# Pairing a two-helix minibinder with a four-helix bundle

The target is a four helix bundle protein from an Acidobacteriaceae bacterium.

Target sequence: MSRITFWDGGRLALLAFTLHFVASGQSFITELKSERDPAKRSEKALTFADEAFDSARTYYNRGDIHKGDAELDNMTAALNACVGSLDEAHKARLYKKAELKVAFLQRRMQGLLDNLGIQERGWAEYTSRKLDEIHDKLLDGVMRK

Starting binder: MTPEEELRQVEALLRFFSSALSTVENAFASFKEAVKEGGLDPDSDEVTTAAHQYRSAIVALNEIITELERDQAELKRELA

In silico complex, binder last:
Amino acid sequence: MSRITFWDGGRLALLAFTLHFVASGQSFITELKSERDPAKRSEKALTFADEAFDSARTYYNRGDIHKGDAELDNMTAALNACVGSLDEAHKARLYKKAELKVAFLQRRMQGLLDNLGIQERGWAEYTSRKLDEIHDKLLDGVMRK
Amino acid sequence: MTPEEELRQVEALLRFFSSALSTVENAFASFKEAVKEGGLDPDSDEVTTAAHQYRSAIVALNEIITELERDQAELKRELA
Repeated sequence: MSRITFWDGGRLALLAFTLHFVASGQSFITELKSERDPAKRSEKALTFADEAFDSARTYYNRGDIHKGDAELDNMTAALNACVGSLDEAHKARLYKKAELKVAFLQRRMQGLLDNLGIQERGWAEYTSRKLDEIHDKLLDGVMRK
Repeated sequence: MTPEEELRQVEALLRFFSSALSTVENAFASFKEAVKEGGLDPDSDEVTTAAHQYRSAIVALNEIITELERDQAELKRELA
């Protein structure tokens, strides 16, 4: 093979899943949608993202990788809701506030990654890349003409 | 294989695996929504096993794509 490794191409074909579950319940996303002011909604979303990161770190420190991964999902969902709320508000000042908070989360995420073993950190690494993408979107919002 | 042929192959693989990643990401999002709408315990063995399989697939695809992007950048430098 040239420089391309045949990394798990066959595994991709085997990973099809059948889903039979239907879930019902309240989430922080539902709570965010009750806030009609998009500026306030973005601030609530940032608070939820911070709390989700803190919870993820606590679960990882206790060896509960599944719950750590799930809390990182909650963090990402909250940050995506933040970006959506900022897009609705169209105020560059709010993008800058969010950008600074996400930059701090990026640094905290690197600290988390440094403490996770190679077999345990894959989702956090993936999530870190999503966090970088969110940060880029916030920077674009700051620079919007 | 020439570097130009190798670059074309890497770019085709990137398109394929990027599409596969998007498909699995969407399936995982739908799975998470189904767990919530069904009132299922997100910590049950069945849900955690399925979530682990989705996350493992996404991680593997992301690693493949990252390596291919590195190969693409290297080939572009050689051809520039």

Nothing here was measured in a laboratory: the structures are computed, and each effect is called from how favorable a structure prediction model judges the interface to be.

## Helix 1 against Phe21 and Trp123

Q: The first step makes three mutations in the starting binder: tryptophan in place of Phe28, leucine in place of Phe31, and asparagine in place of Thr48. Phe28 packs against the target's Trp123, Phe31 against its Phe21, and Thr48, on helix 2, against its His66. What should happen to the interface?

A: The trio is expected to reduce affinity, so the starting binder remains the running best. The model does not place the new complex with confidence, so its contacts can't be read. Tryptophan's extra bulk may fit poorly where phenylalanine sat, but the three mutations can't be separated.

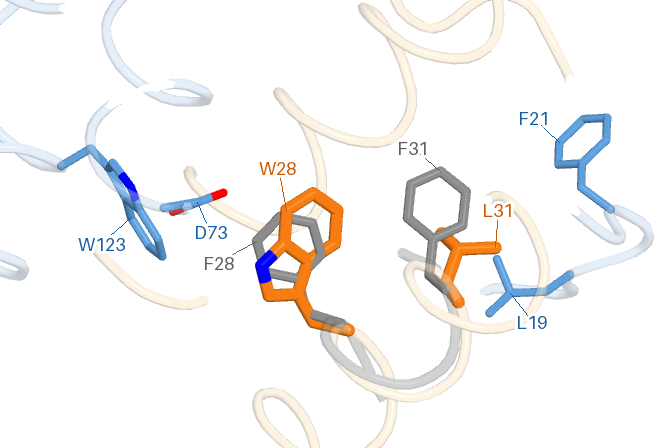
The old side chains are gray, Leu31 and Trp28 are orange, and the target's Leu19, Phe21, Asp73 and Trp123 are blue. These views use one predicted model apiece and draw its polar contacts as dashes; the text goes by what most predictions agree on, which may be fewer bonds.

## Position 62 and the Tyr126 surface

Q: Phenylalanine in place of Asn62 is the only mutation in this step. Asn62 sits on helix 2 and packs against the target's Tyr126. Does a large aromatic side chain suit this spot?

A: This mutation is computed to be favorable, and Phe62 is carried forward in the new running best. Phe62 reaches the target's Glu125, Tyr126 and Arg129, while the binder's Thr66 loses its hydrogen bond to Arg129 as the pose shifts. Since nothing else changed, the gain belongs to this mutation, probably because the larger nonpolar ring covers more of the target.

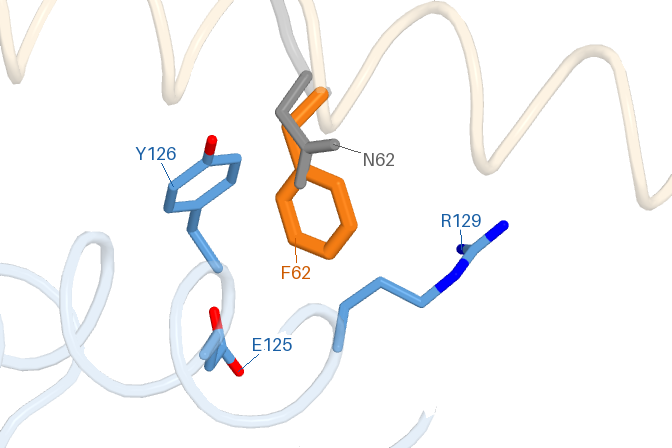
Phenylalanine in place of Asn62, with the target's Glu125, Tyr126 and Arg129.

Q: Now lysine takes the place of Phe28, phenylalanine that of Val59, and leucine that of Phe62. In the running best, Phe28 packs on the target's Trp123, Val59 on its Gly122 and Trp123, and Phe62 on Glu125, Tyr126 and Arg129. How does the surface respond?

A: Together these are expected to reduce affinity greatly, and none is kept. The predicted pose is too uncertain to yield new contacts. A likely factor is the loss of aromatic rings at both 28 and 62, although the bulkier residue at 59 could contribute as well.

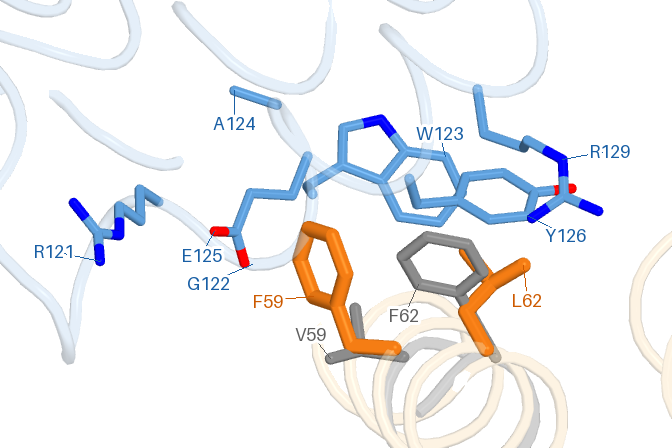
Leucine in place of Phe62 and phenylalanine in place of Val59, near the target's Gly122, Trp123, Tyr126 and Arg129.

Q: Consider asparagine in place of Thr48 together with histidine in place of Phe62. Thr48 packs on the target's His66; Phe62 covers Glu125, Tyr126 and Arg129. Can a smaller, more polar ring serve at 62?

A: The pair is computed to be strongly unfavorable, and the running best stands. His62 still packs on the target's Tyr126 and Arg129 and hydrogen-bonds to Arg129, but no longer covers Glu125. Asn48 has only marginal contact with His66. The binder's His52 now packs on that residue, while the backbone of Pro42 loses a hydrogen bond to it. Histidine's smaller nonpolar surface may matter, yet these contacts don't fully account for so large a drop.

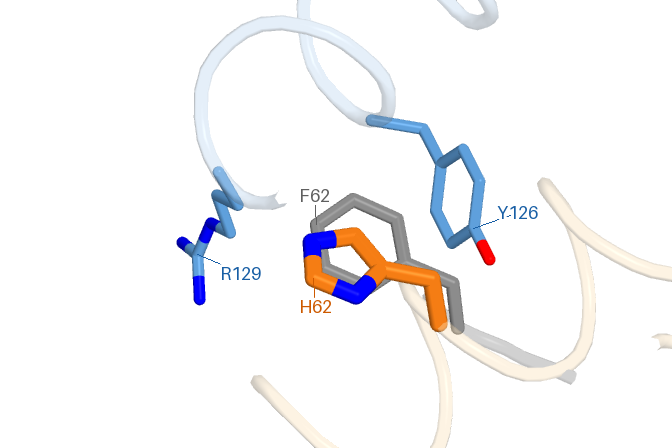
Histidine in place of Phe62, with the target's Tyr126 and Arg129.

## The middle of helix 2 and Asp73

Q: The next step puts histidine in place of Thr48 and tryptophan in place of Arg55. Thr48 packs on the target's His66. Arg55 packs on its Asp69 and Trp123 and forms a salt bridge with Asp73. What does the exchange of charge for an aromatic ring do?

A: A large loss of affinity is expected, and both mutations are dropped. No dependable pose emerges to show where the new side chains go. Tryptophan can't replace arginine's positive charge beside Asp69 and Asp73, a plausible cause, though His48 may share in it.

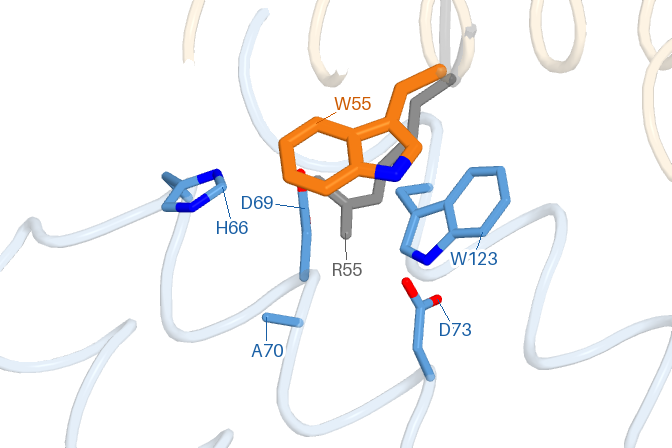
Tryptophan in place of Arg55, near the target's His66, Asp69, Asp73 and Trp123.

Q: Three mutations come next: serine in place of Lys32, glutamate in place of Arg55, and glycine in place of Phe62. Lys32 and Arg55 both form salt bridges with the target's Asp73; Arg55 also packs on Asp69 and Trp123, and Phe62 on Glu125, Tyr126 and Arg129. What is the combined effect?

A: The combination is computed to be highly unfavorable, leaving the running best unchanged. The model offers no reliable view of the altered interface. Both positive partners of Asp73 are gone, and Glu55 would bring a negative charge toward acidic residues; losing the ring at 62 may add to the harm.

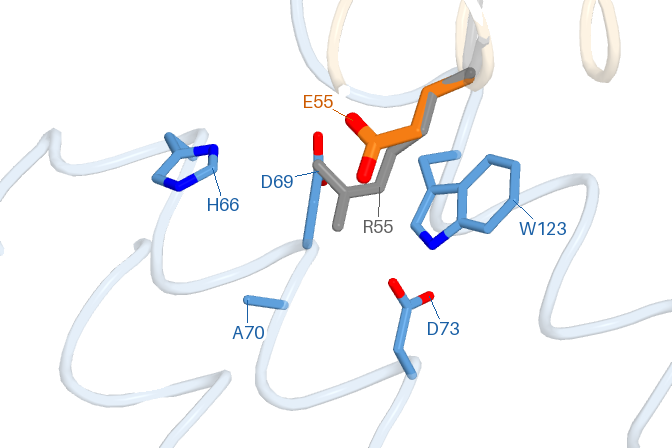
Glutamate in place of Arg55, near the target's His66, Asp69, Asp73 and Trp123.

Q: Alanine in place of Gly38 is a lone mutation near the end of helix 1. Gly38 has no steady contact with the target. Does it matter?

A: Affinity is expected to stay about the same, and glycine is retained. Ala38 makes no steady contact either. The pose shifts, and the backbone of Pro42 loses its hydrogen bond to the target's His66, with no clear net effect. The added methyl group is small and away from the target, which fits that result.

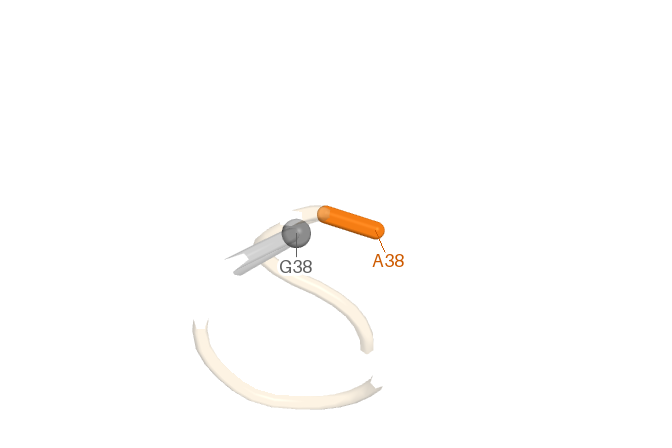
Alanine in place of Gly38, with no target residue close enough to be drawn.

Q: Here tyrosine replaces Arg55 and leucine replaces Phe62. Arg55 offers its salt bridge to the target's Asp73 and packing on Asp69 and Trp123; Phe62 packs on Glu125, Tyr126 and Arg129. Can a polar ring at 55 and a smaller nonpolar residue at 62 take over?

A: The change is expected to reduce affinity by a wide margin, so neither mutation survives. Once more the pose is too uncertain to interpret. Tyrosine lacks arginine's positive charge and leucine lacks phenylalanine's ring; either loss could contribute.

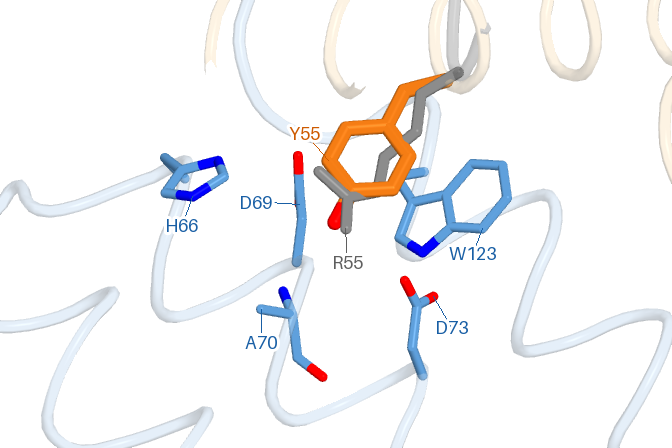
Tyrosine in place of Arg55, near the target's His66, Asp69, Asp73 and Trp123.

## Between Trp123 and His66

Q: This step places tyrosine in place of Phe28 and arginine in place of His52. Phe28 packs on the target's Trp123, while His52 has no steady contact. What could the new polar groups add?

A: The pair is computed to be favorable, and both mutations join Phe62 in the running best. Tyr28 packs on the target's Asp73 and Trp123 and hydrogen-bonds to Asp73; Arg52 packs on His66 and hydrogen-bonds to it. Tyrosine probably suits this spot by keeping an aromatic ring while adding a hydroxyl, but the pose differs and the two contributions are not separated.

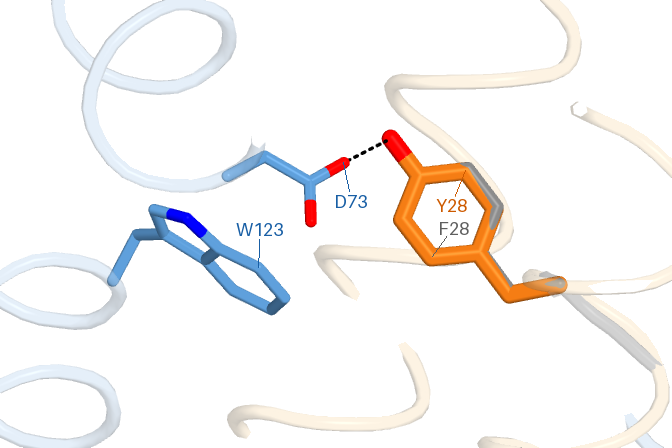
Tyrosine in place of Phe28, with the target's Asp73 and Trp123.

Q: Glutamine in place of Ala27, lysine in place of Asp45, and serine in place of Thr48 are tried together. Ala27 only grazes the target's Val22; in this pose, Asp45 and Thr48 have no steady contact. Is there anything to gain?

A: The trio is computed to be neutral and is not adopted. None of the three new residues holds a steady contact, although the pose shifts and the binder's Lys36 comes to pack on the target's Ile29. Side chains that don't engage the target would be expected to have little influence.

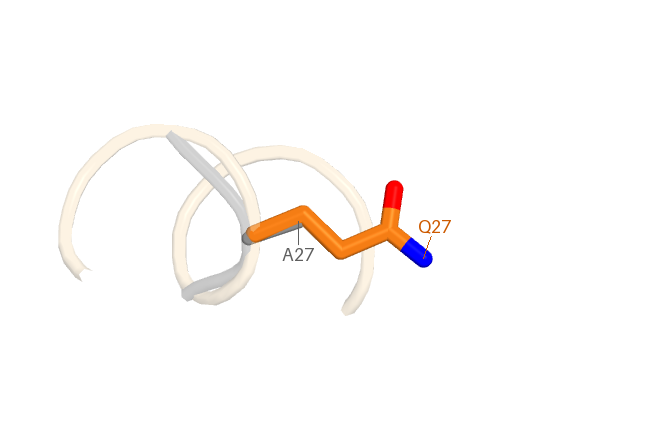
Glutamine in place of Ala27, with no target residue close enough to be drawn.

Q: Next, methionine stands in place of Arg52 and isoleucine in place of Leu68. Arg52 packs on and hydrogen-bonds to the target's His66; Leu68 packs on its Trp7. What happens when the charge at 52 goes?

A: Little net change in affinity is expected, and Arg52 and Leu68 stay. Met52 still packs on His66 but lacks the hydrogen bond, and Ile68 has no steady contact, in a pose that differs from before. The packing that methionine preserves may offset what is lost, though the paired mutations leave this uncertain.

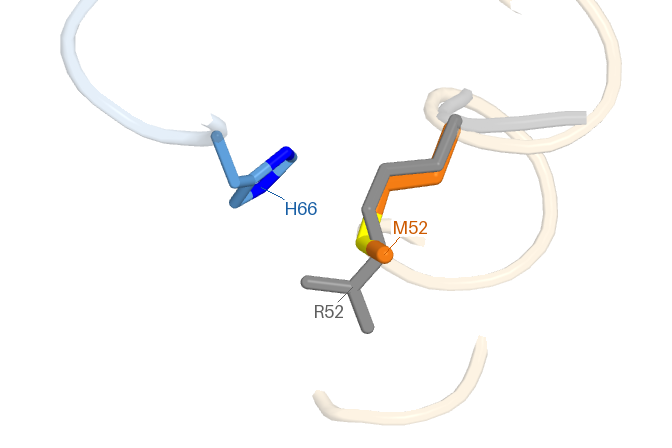
Methionine in place of Arg52, with the target's His66.

Q: Serine in place of Thr48, threonine in place of Ala51, and arginine in place of Glu63 all fall on helix 2. None of the old residues has a steady contact in the running best, but Glu63 lies on the side facing the target's acidic Glu125. What does the set do?

A: The set is computed to be favorable, and all three mutations are carried forward. Ser48 hydrogen-bonds to the target's His66, Thr51 packs on the same residue, and Arg63 forms a salt bridge with Glu125. The binder's Arg55 also gains a salt bridge with Asp73. Opposite charges at 63 and Glu125 offer a likely reason, but the shares of the three remain unknown.

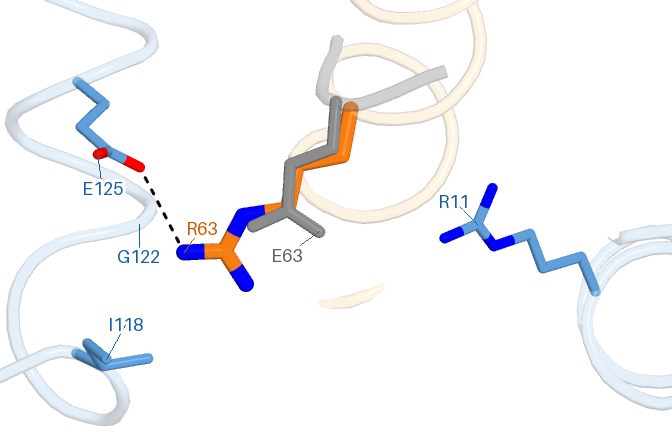
Arginine in place of Glu63, near the target's Arg11, Ile118, Gly122 and Glu125.

## The outer faces and the connecting loop

Q: Alanine in place of Ser19, glutamine in place of Ala27, and alanine in place of Gly38 alter helix 1 where the binder has no steady contact with the target. Do they shift the balance?

A: No meaningful change is expected, and the running best keeps its original residues. The pose moves, but the new side chains remain without steady contacts, consistent with a weak influence on binding.

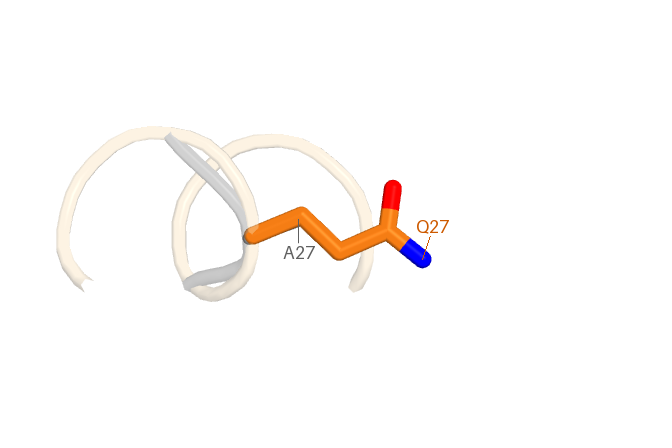
Glutamine in place of Ala27, with no target residue close enough to be drawn.

Q: Alanine in place of Ser19 is now joined by glutamate in place of Asp43. Ser19 is free of the target, and Asp43, in the loop, makes only slight contact with its Lys67. Does a longer acidic side chain help?

A: The pair is computed to be neutral and is set aside. Neither Ala19 nor Glu43 has a steady contact in the shifted pose. Glutamate keeps the negative charge, so little chemistry has changed.

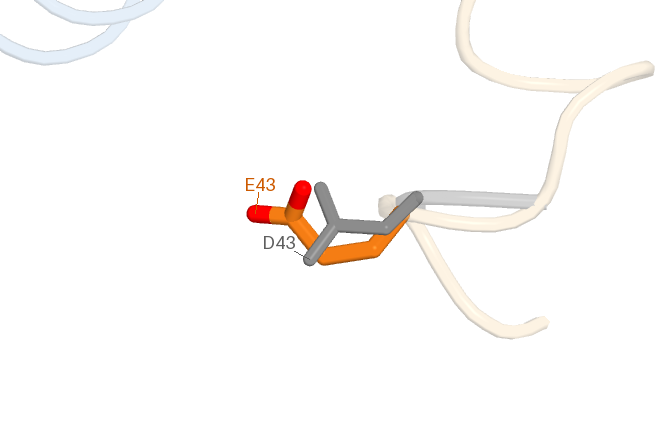
Glutamate in place of Asp43, with no target residue close enough to be drawn.

Q: Glutamine in place of Glu33 removes a negative charge from helix 1, at a residue with no steady target contact. Is that charge important?

A: Affinity is expected to hold about level, and Glu33 stays. Gln33 has no steady contact either, despite a shift in pose; a charge that engages no partner probably counts for little.

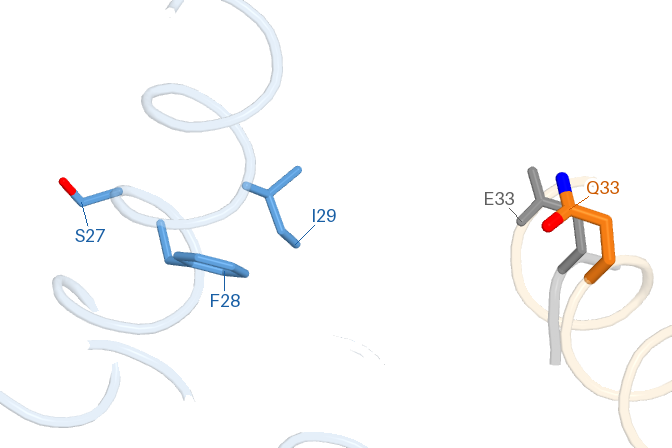
Glutamine in place of Glu33, near the target's Ser27, Phe28 and Ile29.

Q: Glutamate in place of Asp43 returns, this time with alanine in place of Ser56. Asp43 still has only a slight contact with the target's Lys67, and Ser56 has none that is steady. What is the result?

A: The pair is computed to make no real difference, so neither mutation is kept. Glu43 touches Lys67 as lightly as Asp43 did, and Ala56 remains without a steady contact. The acidic charge at 43 is preserved, in keeping with the flat outcome.

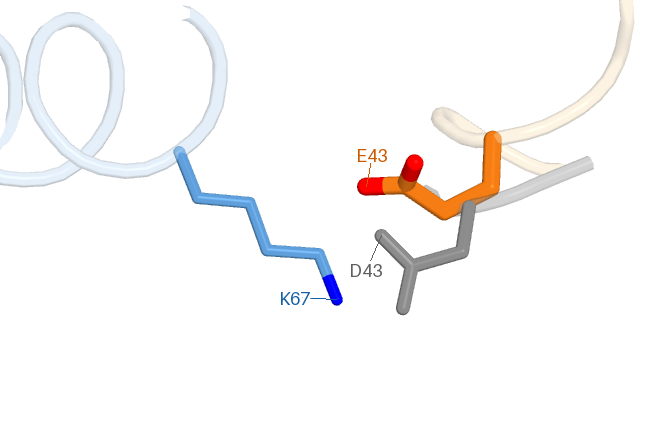
Glutamate in place of Asp43, with the target's Lys67.

## The finished interface

The overall best is the binder with Tyr28, Ser48, Thr51, Arg52, Phe62 and Arg63, predicted to be far better than the start.

Final binder: MTPEEELRQVEALLRFFSSALSTVENAYASFKEAVKEGGLDPDSDEVSTATRQYRSAIVALFRIITELERDQAELKRELA

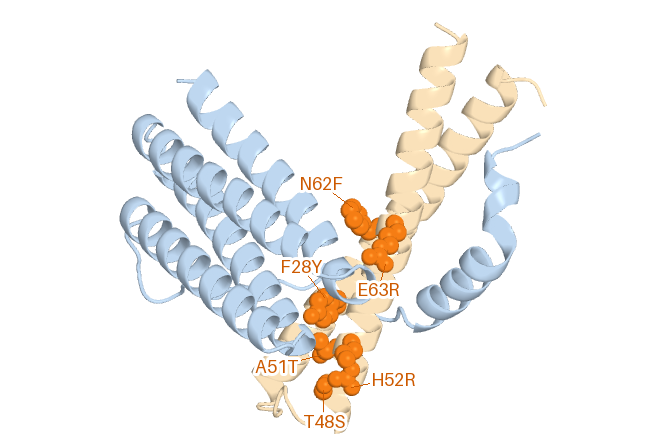
The whole final complex, with the target pale blue, the binder pale orange, and the side chains that differ from the start as orange spheres.

## What this target wants from a binder

The predictions favor an aromatic residue at 62, over the target's Tyr126 and Arg129. Phenylalanine beats asparagine there on its own; histidine, leucine and glycine appear only in combinations that fare far worse. At 28, tyrosine can pack on Trp123 and hydrogen-bond to Asp73, while tryptophan and lysine both occur in losing sets.

Position 55 appears to need arginine's positive charge near Asp69 and Asp73. Tryptophan, glutamate and tyrosine all accompany large predicted losses, though never as lone mutations. Lys32 also pairs with Asp73, and Glu25 with Lys130, so keeping both charges is sensible, if not separately tested.

Around His66, small polar residues at 48 and 51 belong to the best design, and 52 seems to tolerate arginine or methionine. At 63, a positive charge suits Glu125 better than a negative one in principle, though its own contribution is not isolated.

The predictions advise against removing the ring at 62 or placing negative charge at 55. They also suggest expecting little from changes at 19, 27, 33, 38, 43 or 56, where contact with the target is slight or absent.